Nanobody variants against a PemK/MazF family toxin

The target is a bacterial PemK/MazF family toxin from a type II toxin-antitoxin system.

Here is its sequence: MRGDIWTVAGGVFASKPRPALVIQDDRFDANDSLTVLPLTSTLVDIPLLRIPVQPSELSGLVRESHIMIDKLTTVRRASVQTRVGRLAPVQMVEVERALLVFLGIA

And here is the starting nanobody, numbered sequentially along the chain: EVQVVESGGGLVQPGGSLRLSCAASGFTFSSDSTVIAWYRQAPGNQHERVAIIYPKDKIFYRDSVKGRFTISRDNAKNTGYLQMNSLKSEDTAVYYCATLDLSLRDDNPFDFYWGQGTQVTVSS

Structure prediction before any mutation:
């Protein structure tokens, strides 16, 4: 589960379910909620806060995307819908490091 | 309003074949920008991507269906297809067509339009 990209039910009305990266450790899979980082195809150069992900067989994405480090959120597991793909391990390390910097840990 | 409607599902014996169709309206297929994907969901499982065709006929398949399934697109009919041969019981699922136009900008990198699904059952 950690490192997977899943769609999460969107907000009201015009939102389609959006892809998000699972960052919660699998040891907490019994939790009712899931901590995720959303992805966007609005590509803005924000160092450290935007990690690029390309469309690929592994990622399952259809547009070039950025992982939004500063937009982490907790969702209900019931809101998680379609498995899109997953992040390569080397990119997951990059995400982990960016989170530590953003949170003031490193 | 964009609509996507699947057809061609049904009951078939192992080793049989089915051809699924994905008819789209409100949206014109183009070889330069249209993505068509087929997903499936068996009871108790998550959706999984079975096949995708990108613009310029770049095609990818899930390993478990390679050599048995063929995705195609007929832009003149605004219709995608999934030819399913050598069907196995593990192929039993609801099959969903998903399509989008890459030329339309969107901040959602998974902005598919989905059909309601068509049931495929493989049993003896």
């Amino acid at each position: 589960m950690r490192g997977d990209i899943w769609t999460v039910a969107g907000g009201v009305f015009a939102s389609k379910p959006r892809p998000a990266l699972v960052i919660q450790d699998d040891r907490f899979d019994a939790n009712d909620s899931l901590t995720v980082l959303p992805l966007t195809s609005t590509l803005v150069d924000i160092p450290l806060l935007r990690i690029p992900v390309q469309p690929s067989e592994l990622s399952g994405l259809v547009r070039e995307s950025h992982i939004m480090i500063d937009k982490l959120t907790t969702v209900r597991r019931a809101s998680v819908q379609t498995r899109v793909g997953r992040l390569a391990p080397v990119q997951m390390v990059e995400v982990e490091r960016a989170l530590l910097v953003f949170l003031g840990i490193a | 309003e964009v609509q996507v409607v699947e057809s061609g599902g049904g009951l078939v014996q192992p080793g049989g074949s089915l051809r699924l169709s994905c008819a789209a309206s409100g949206f014109t297929f183009s070889s330069d920008s249209t993505v068509i994907a087929w997903y499936r969901q068996a009871p108790g499982n998550q959706h999984e991507r079975v096949a995708i065709i990108y613009p310029k006929d770049k095609i990818f398949y899930r390993d478990s269906v390679k050599g048995r399934f063929t995705i195609s697109r007929d832009n003149a009919k605004n219709t995608g297809y999934l030819q399913m041969n050598s069907l196995k019981s593990e192929d039993t699922a609801v099959y969903y067509c998903a399509t989008l136009d890459l030329s339309l900008r969107d901040d959602n990198p998974f902005d598919f339009y989905w059909g309601q699904g068509t049931q495929v059952t493989v049993s003896s």

Every structure we discuss, and every gain, loss or tie, is computed rather than measured.

We begin with Asn108Asp in the binder's CDR3 loop, and predicted affinity sinks far below that of the starting design, our incumbent. Asn108 hydrogen-bonds to the backbone of target Lys16 and Pro17 and rests against Arg18, whereas the variant has no reliable bound structure. Aspartate is similar in shape but lacks the amide's hydrogen-bond donor, which that backbone may need.

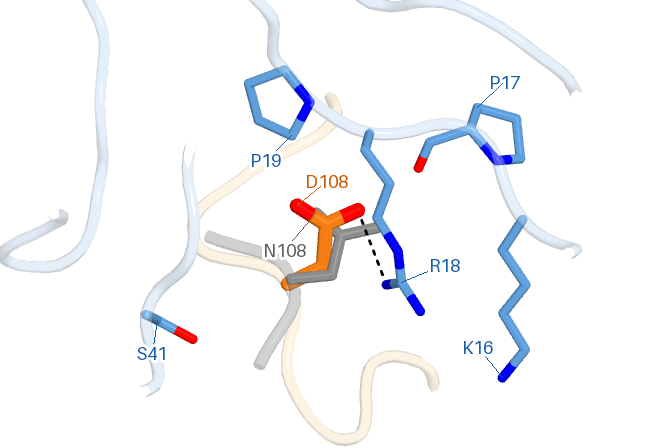
Asn108Asp, with the old side chain gray, the new one orange, and target Lys16, Pro17, Arg18, Pro19 and Ser41 blue. Each close-up shows one of several predicted models, with close polar atoms joined by dashes; the text goes by what most predictions agree on, which may be fewer bonds.

The next step is Val35Thr, in CDR1, and modelled binding trails the incumbent's by a wide margin. Val35 only grazes target Val62, yet the variant cannot be placed with confidence. Trading a methyl for a hydroxyl may disturb nonpolar packing, but so faint a contact hardly explains the loss.

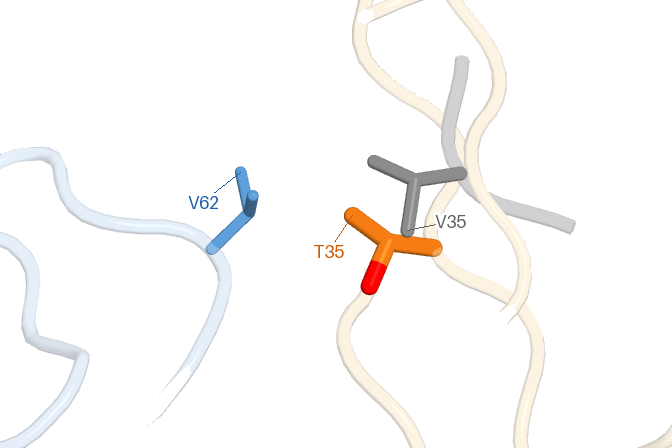
Val35Thr beside target Val62.

Carrying Asp106Ser, back in CDR3, the binder is predicted to bind better than the incumbent, so we keep the mutation. Either residue hydrogen-bonds through its backbone to target Ser41. The gains appear nearby: binder Asn108 adds its own backbone bond to Ser41, while binder Pro109 now touches target Leu61 and bonds backbone to backbone with Val62. A small, neutral side chain may let the loop settle closer.

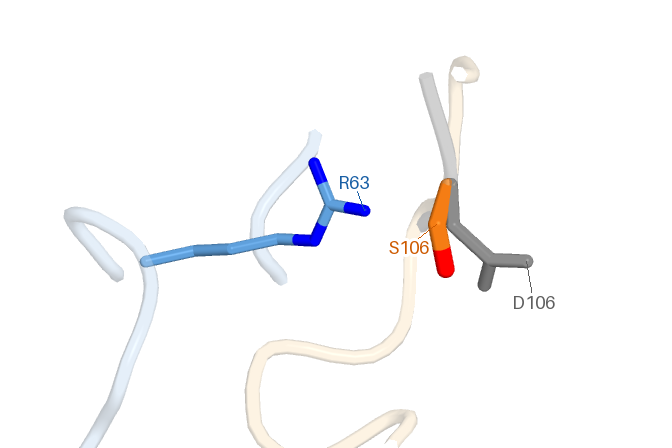
Asp106Ser beside target Arg63.

Given Pro109Ile, we would expect greatly diminished binding. Pro109 nestles among target Pro19, Leu39, Thr40, Ser41, Leu61 and Ser65, and with isoleucine no convincing complex emerges. Being nonpolar is apparently insufficient here; proline's compact ring probably both fits the space and holds the loop's shape.

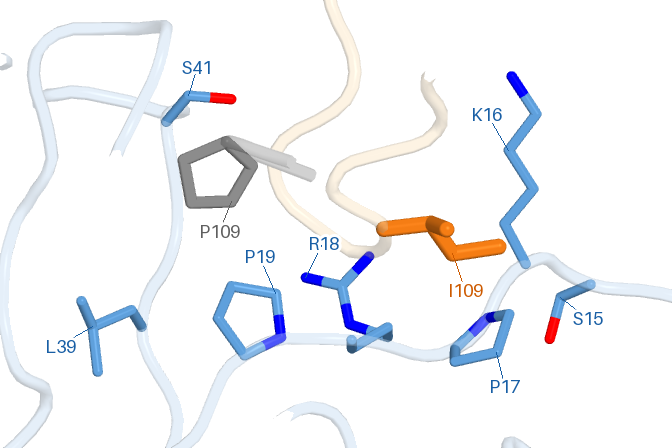
Pro109Ile laid onto the earlier design's pose, near target residues including Lys16, Pro19, Leu39 and Ser41.

With Pro109Ser/Tyr113Ile, the computed grip on the target loosens sharply. This step replaces that same proline along with a CDR3 tyrosine that leans on target Lys16, and it leaves the binding arrangement uncertain. Losing the proline is a plausible cause, though we cannot separate the two mutations.

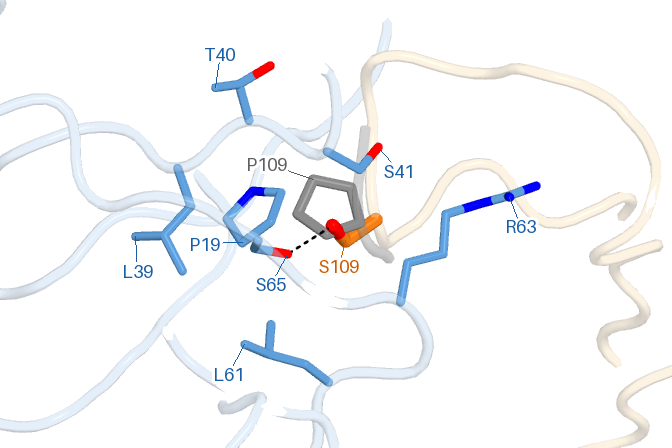
Pro109Ser among target Pro19, Leu39, Thr40, Ser41, Leu61, Arg63 and Ser65.

Now take Leu102Val/Leu104Thr, in CDR3. Predicted affinity rises above the incumbent's, and both mutations go forward. Both positions keep their backbone hydrogen bonds to target Arg63. Valine gives up leucine's packing against that arginine, but threonine's hydroxyl adds a hydrogen bond to it. Elsewhere, binder Val35 closes on target Val62, and Tyr54 in CDR2 touches target Ser56 and bonds to its backbone. The hydroxyl may help, but the credit belongs to the pair.

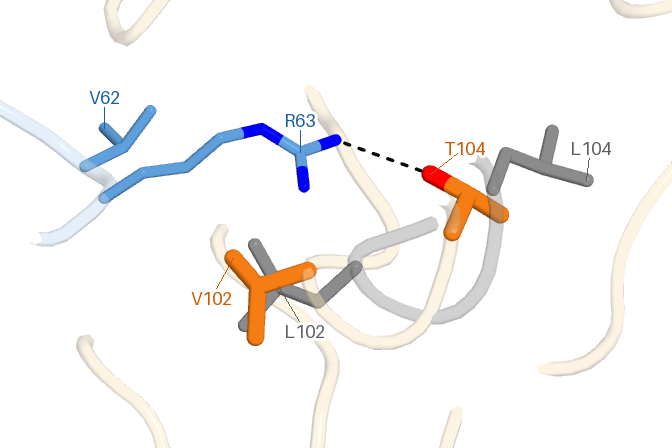
Leu102Val/Leu104Thr with target Val62 and Arg63.

Modelled binding by Leu100Thr/Asp107Pro, also in CDR3, resembles that of the incumbent, which stays. Threonine touches target Val62 as leucine does. Proline trades aspartate's salt bridge with target Arg18 for packing, while backbone bonds to Thr40 and Ser41 persist. Binder Asp101 and Val102 gain contacts around target Arg63, but binder Tyr54 leaves Val62, and binder Asp111 and Phe112 lose backbone bonds to target Lys16. Gains and losses may be cancelling.

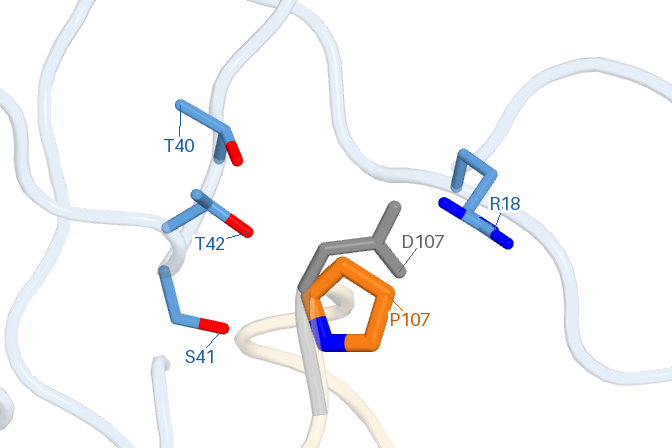
Asp107Pro with target Arg18, Thr40, Ser41 and Thr42.

Carrying Thr104Asn, the binder is expected to bind much like the incumbent, so threonine remains. Asparagine keeps the backbone hydrogen bond to target Arg63 but loses the side-chain one. This suggests that the hydroxyl's bond matters less than it appears to, and cautions us against crediting it with the earlier gain.

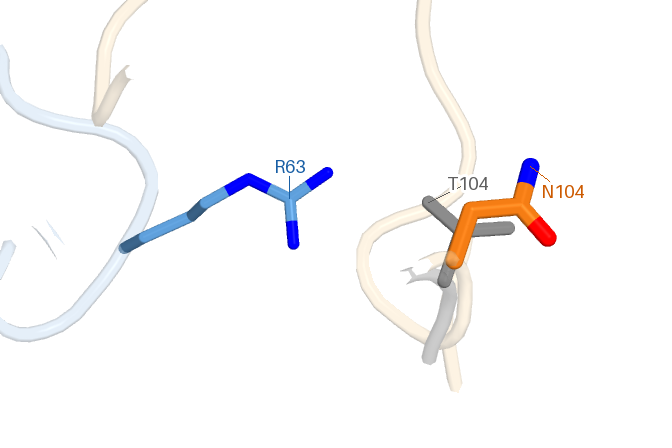
Thr104Asn next to target Arg63.

Given Ser106Trp/Asp111Glu, the prediction is for much diminished binding. In the incumbent, Ser106 lies against target Arg63, while Asp111 forms a salt bridge with that arginine and a backbone bond to target Lys16. The variant yields no trustworthy structure. Tryptophan's bulk may crowd the site, or the longer glutamate may misplace its charge; this step cannot tell us which.

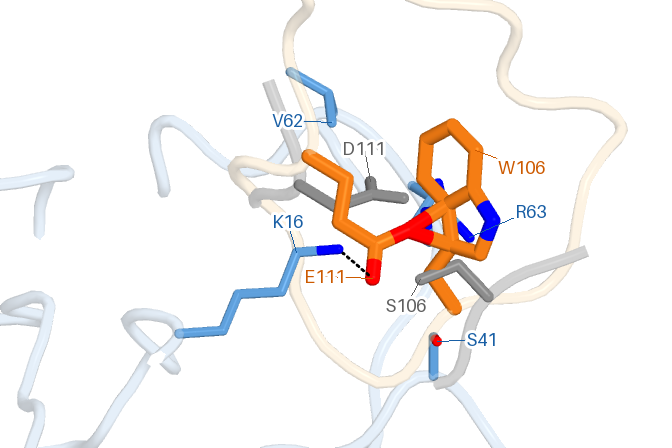
Ser106Trp/Asp111Glu with target Lys16, Ser41, Val62 and Arg63.

With Pro109Gly, the modelled grip loosens drastically, and no dependable placement is found. Glycine has no side chain to fill the space between target Pro19, Leu39 and Leu61, and it frees a backbone that proline restrains. Taken with isoleucine and serine, it points to a need for the ring itself.

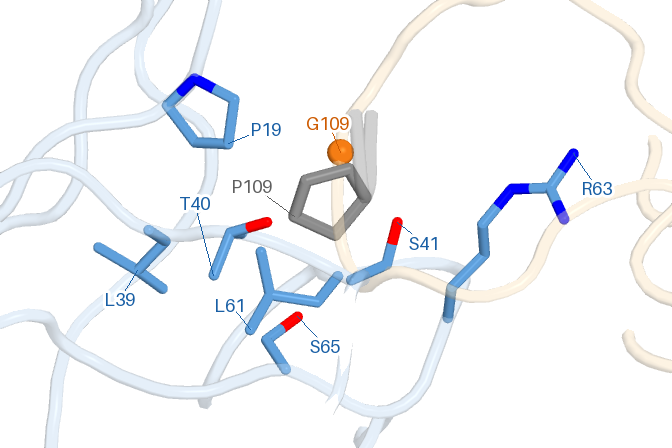
Pro109Gly laid onto the earlier design's pose, amid target residues including Pro19, Leu39, Leu61 and Arg63.

The Asn108Phe variant's computed affinity falls far below the incumbent's. The aromatic ring lies against target Lys16 and Arg18, but this position's hydrogen bonds to Pro17 and Ser41 disappear. Binder Pro109 loses touch with target Leu61 and Arg63, and binder Asp111 loses its bond to Lys16. New bonds from binder Asp107 to target Thr40 and Thr42 evidently do not compensate. Like aspartate, phenylalanine lacks a side-chain donor, which may be their shared problem.

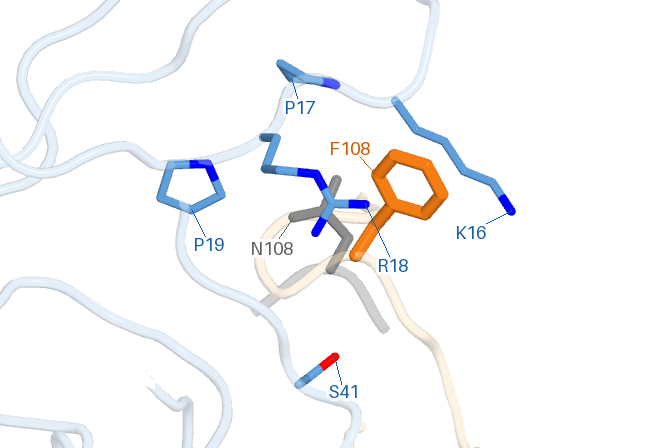
Asn108Phe with target Lys16, Pro17, Arg18, Pro19 and Ser41.

Predicted binding by Ser106Gln lags far behind the incumbent's. Glutamine retains serine's contacts with target Ser41 and Arg63, and binder Asp101 and Asp111 even gain polar contacts. However, binder Asn108 loses its bond to Ser41, and binder Pro109 and Tyr54 stop packing against target Leu61 and Ser56, respectively. The Asn108 and Pro109 contacts arrive with serine and leave with it, suggesting that larger side chains keep the loop from seating.

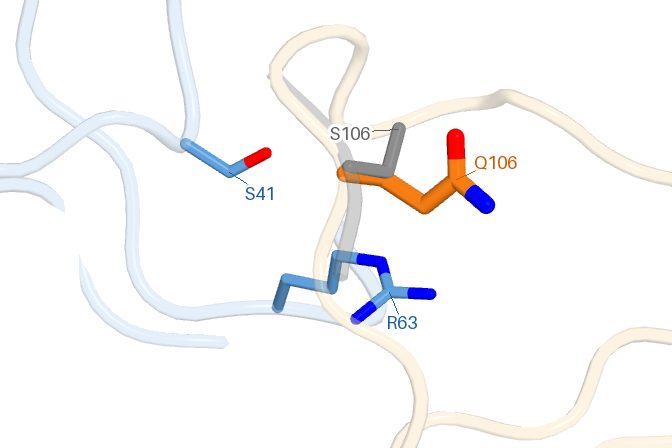
Ser106Gln near target Ser41 and Arg63.

Carrying Asp107Tyr, the binder is predicted to bind far worse than the incumbent. Asp107 pairs its charge with target Arg18 and bonds through its backbone to Arg18, Thr40 and Ser41; with tyrosine, the bound geometry is unresolved. Since uncharged proline is tolerated here alongside Leu100Thr, tyrosine's bulk probably matters as well as the lost charge.

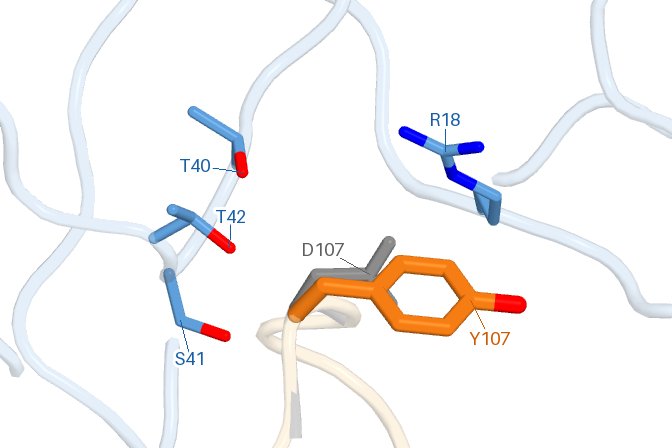
Asp107Tyr with target Arg18, Thr40, Ser41 and Thr42.

Given Val102Glu, the expected binding is diminished. An acid near target Arg63 might seem attractive, but no salt bridge appears. The backbone bond to Arg63 survives, while binder Val35 loses its packing against target Val62. Perhaps a charged group sits poorly beside this nonpolar patch.

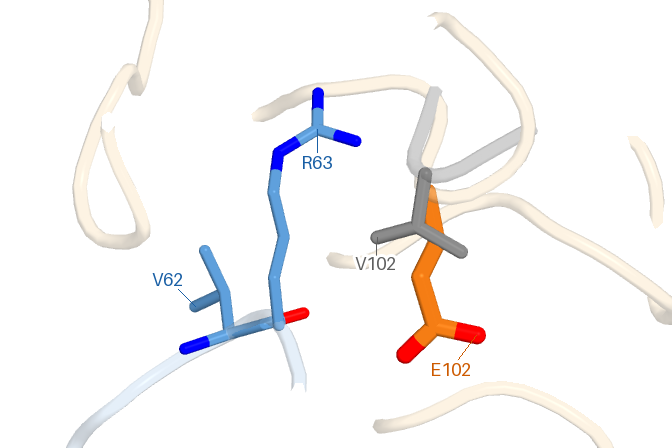
Val102Glu beside target Val62 and Arg63.

With Asp107Thr/Phe110Glu, the predicted grip slackens severely, and there is no credible complex to inspect. The step removes the acid that pairs with target Arg18 and puts a charge where the binder's Phe110 covers target Thr7, Pro19 and Val84. Either change could be costly, and their shares are unknown.

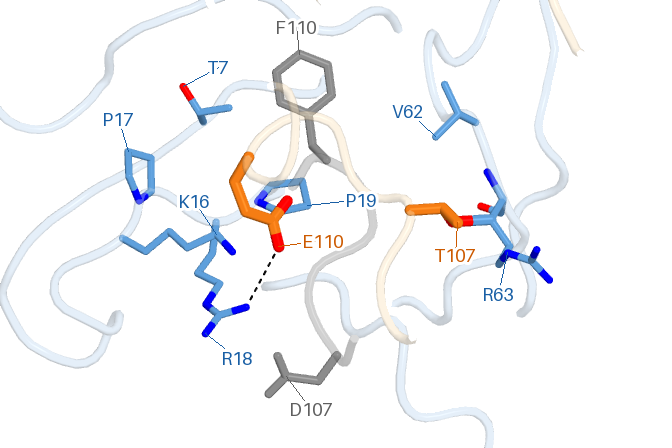
Asp107Thr/Phe110Glu with target residues including Thr7, Arg18 and Pro19.

With Leu100Thr alone, computed affinity rises above the incumbent's, and we keep it. The smaller threonine still touches target Val62, and may make room for its neighbours: binder Asp101 gains a backbone bond to target Arg63, and binder Val102 settles against both Val62 and Arg63. The same gains appear with Leu100Thr/Asp107Pro, so the proline there probably offsets a benefit from threonine.

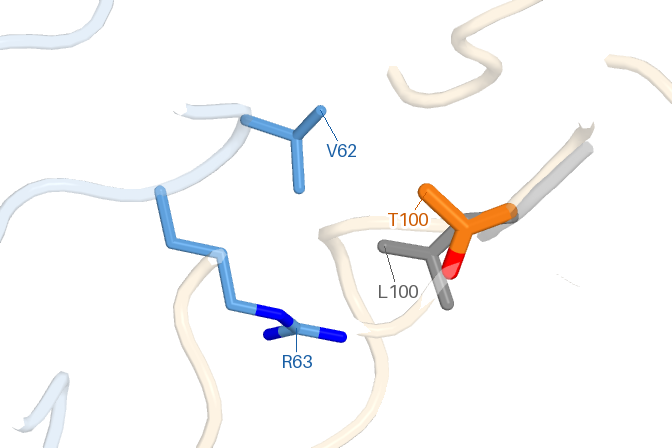
Leu100Thr next to target Val62 and Arg63.

The best design overall therefore carries Leu100Thr/Leu102Val/Leu104Thr/Asp106Ser, and it is predicted to bind far better than the start.

Here is its sequence: EVQVVESGGGLVQPGGSLRLSCAASGFTFSSDSTVIAWYRQAPGNQHERVAIIYPKDKIFYRDSVKGRFTISRDNAKNTGYLQMNSLKSEDTAVYYCATTDVSTRSDNPFDFYWGQGTQVTVSS

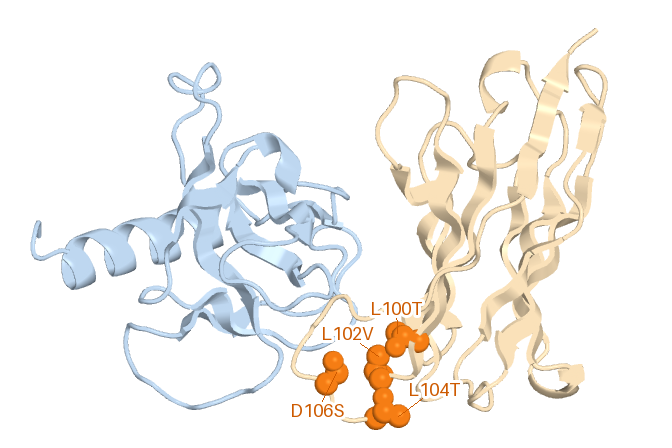
The whole final complex, with the target pale blue, the binder pale orange, and side chains that differ from the start as orange spheres.

So what does this target want from a binder? The predictions favor an interface carried by CDR3. They favor aspartate at 107 to pair with target Arg18, asparagine at 108 to donate a hydrogen bond to the target's backbone, and proline at 109 to sit among target Pro19, Leu39 and Leu61. Keeping the binder's nonpolar Phe110 and acidic Asp111 also looks sensible, although each is changed only as part of a pair.

Earlier in the loop, they favor compact, uncharged side chains around target Val62 and Arg63, where the binder's backbone does much of the hydrogen bonding: threonine at 100, valine at 102, threonine or asparagine at 104, and serine at 106. Outside CDR3, they prefer valine to threonine at 35, and binder Tyr54 adds bonds to the backbone of target Ser56 and Leu61. What they advise against is bulk at 106 or 107, an acid at 102 or 108, an aromatic ring at 108, and giving up the proline at 109.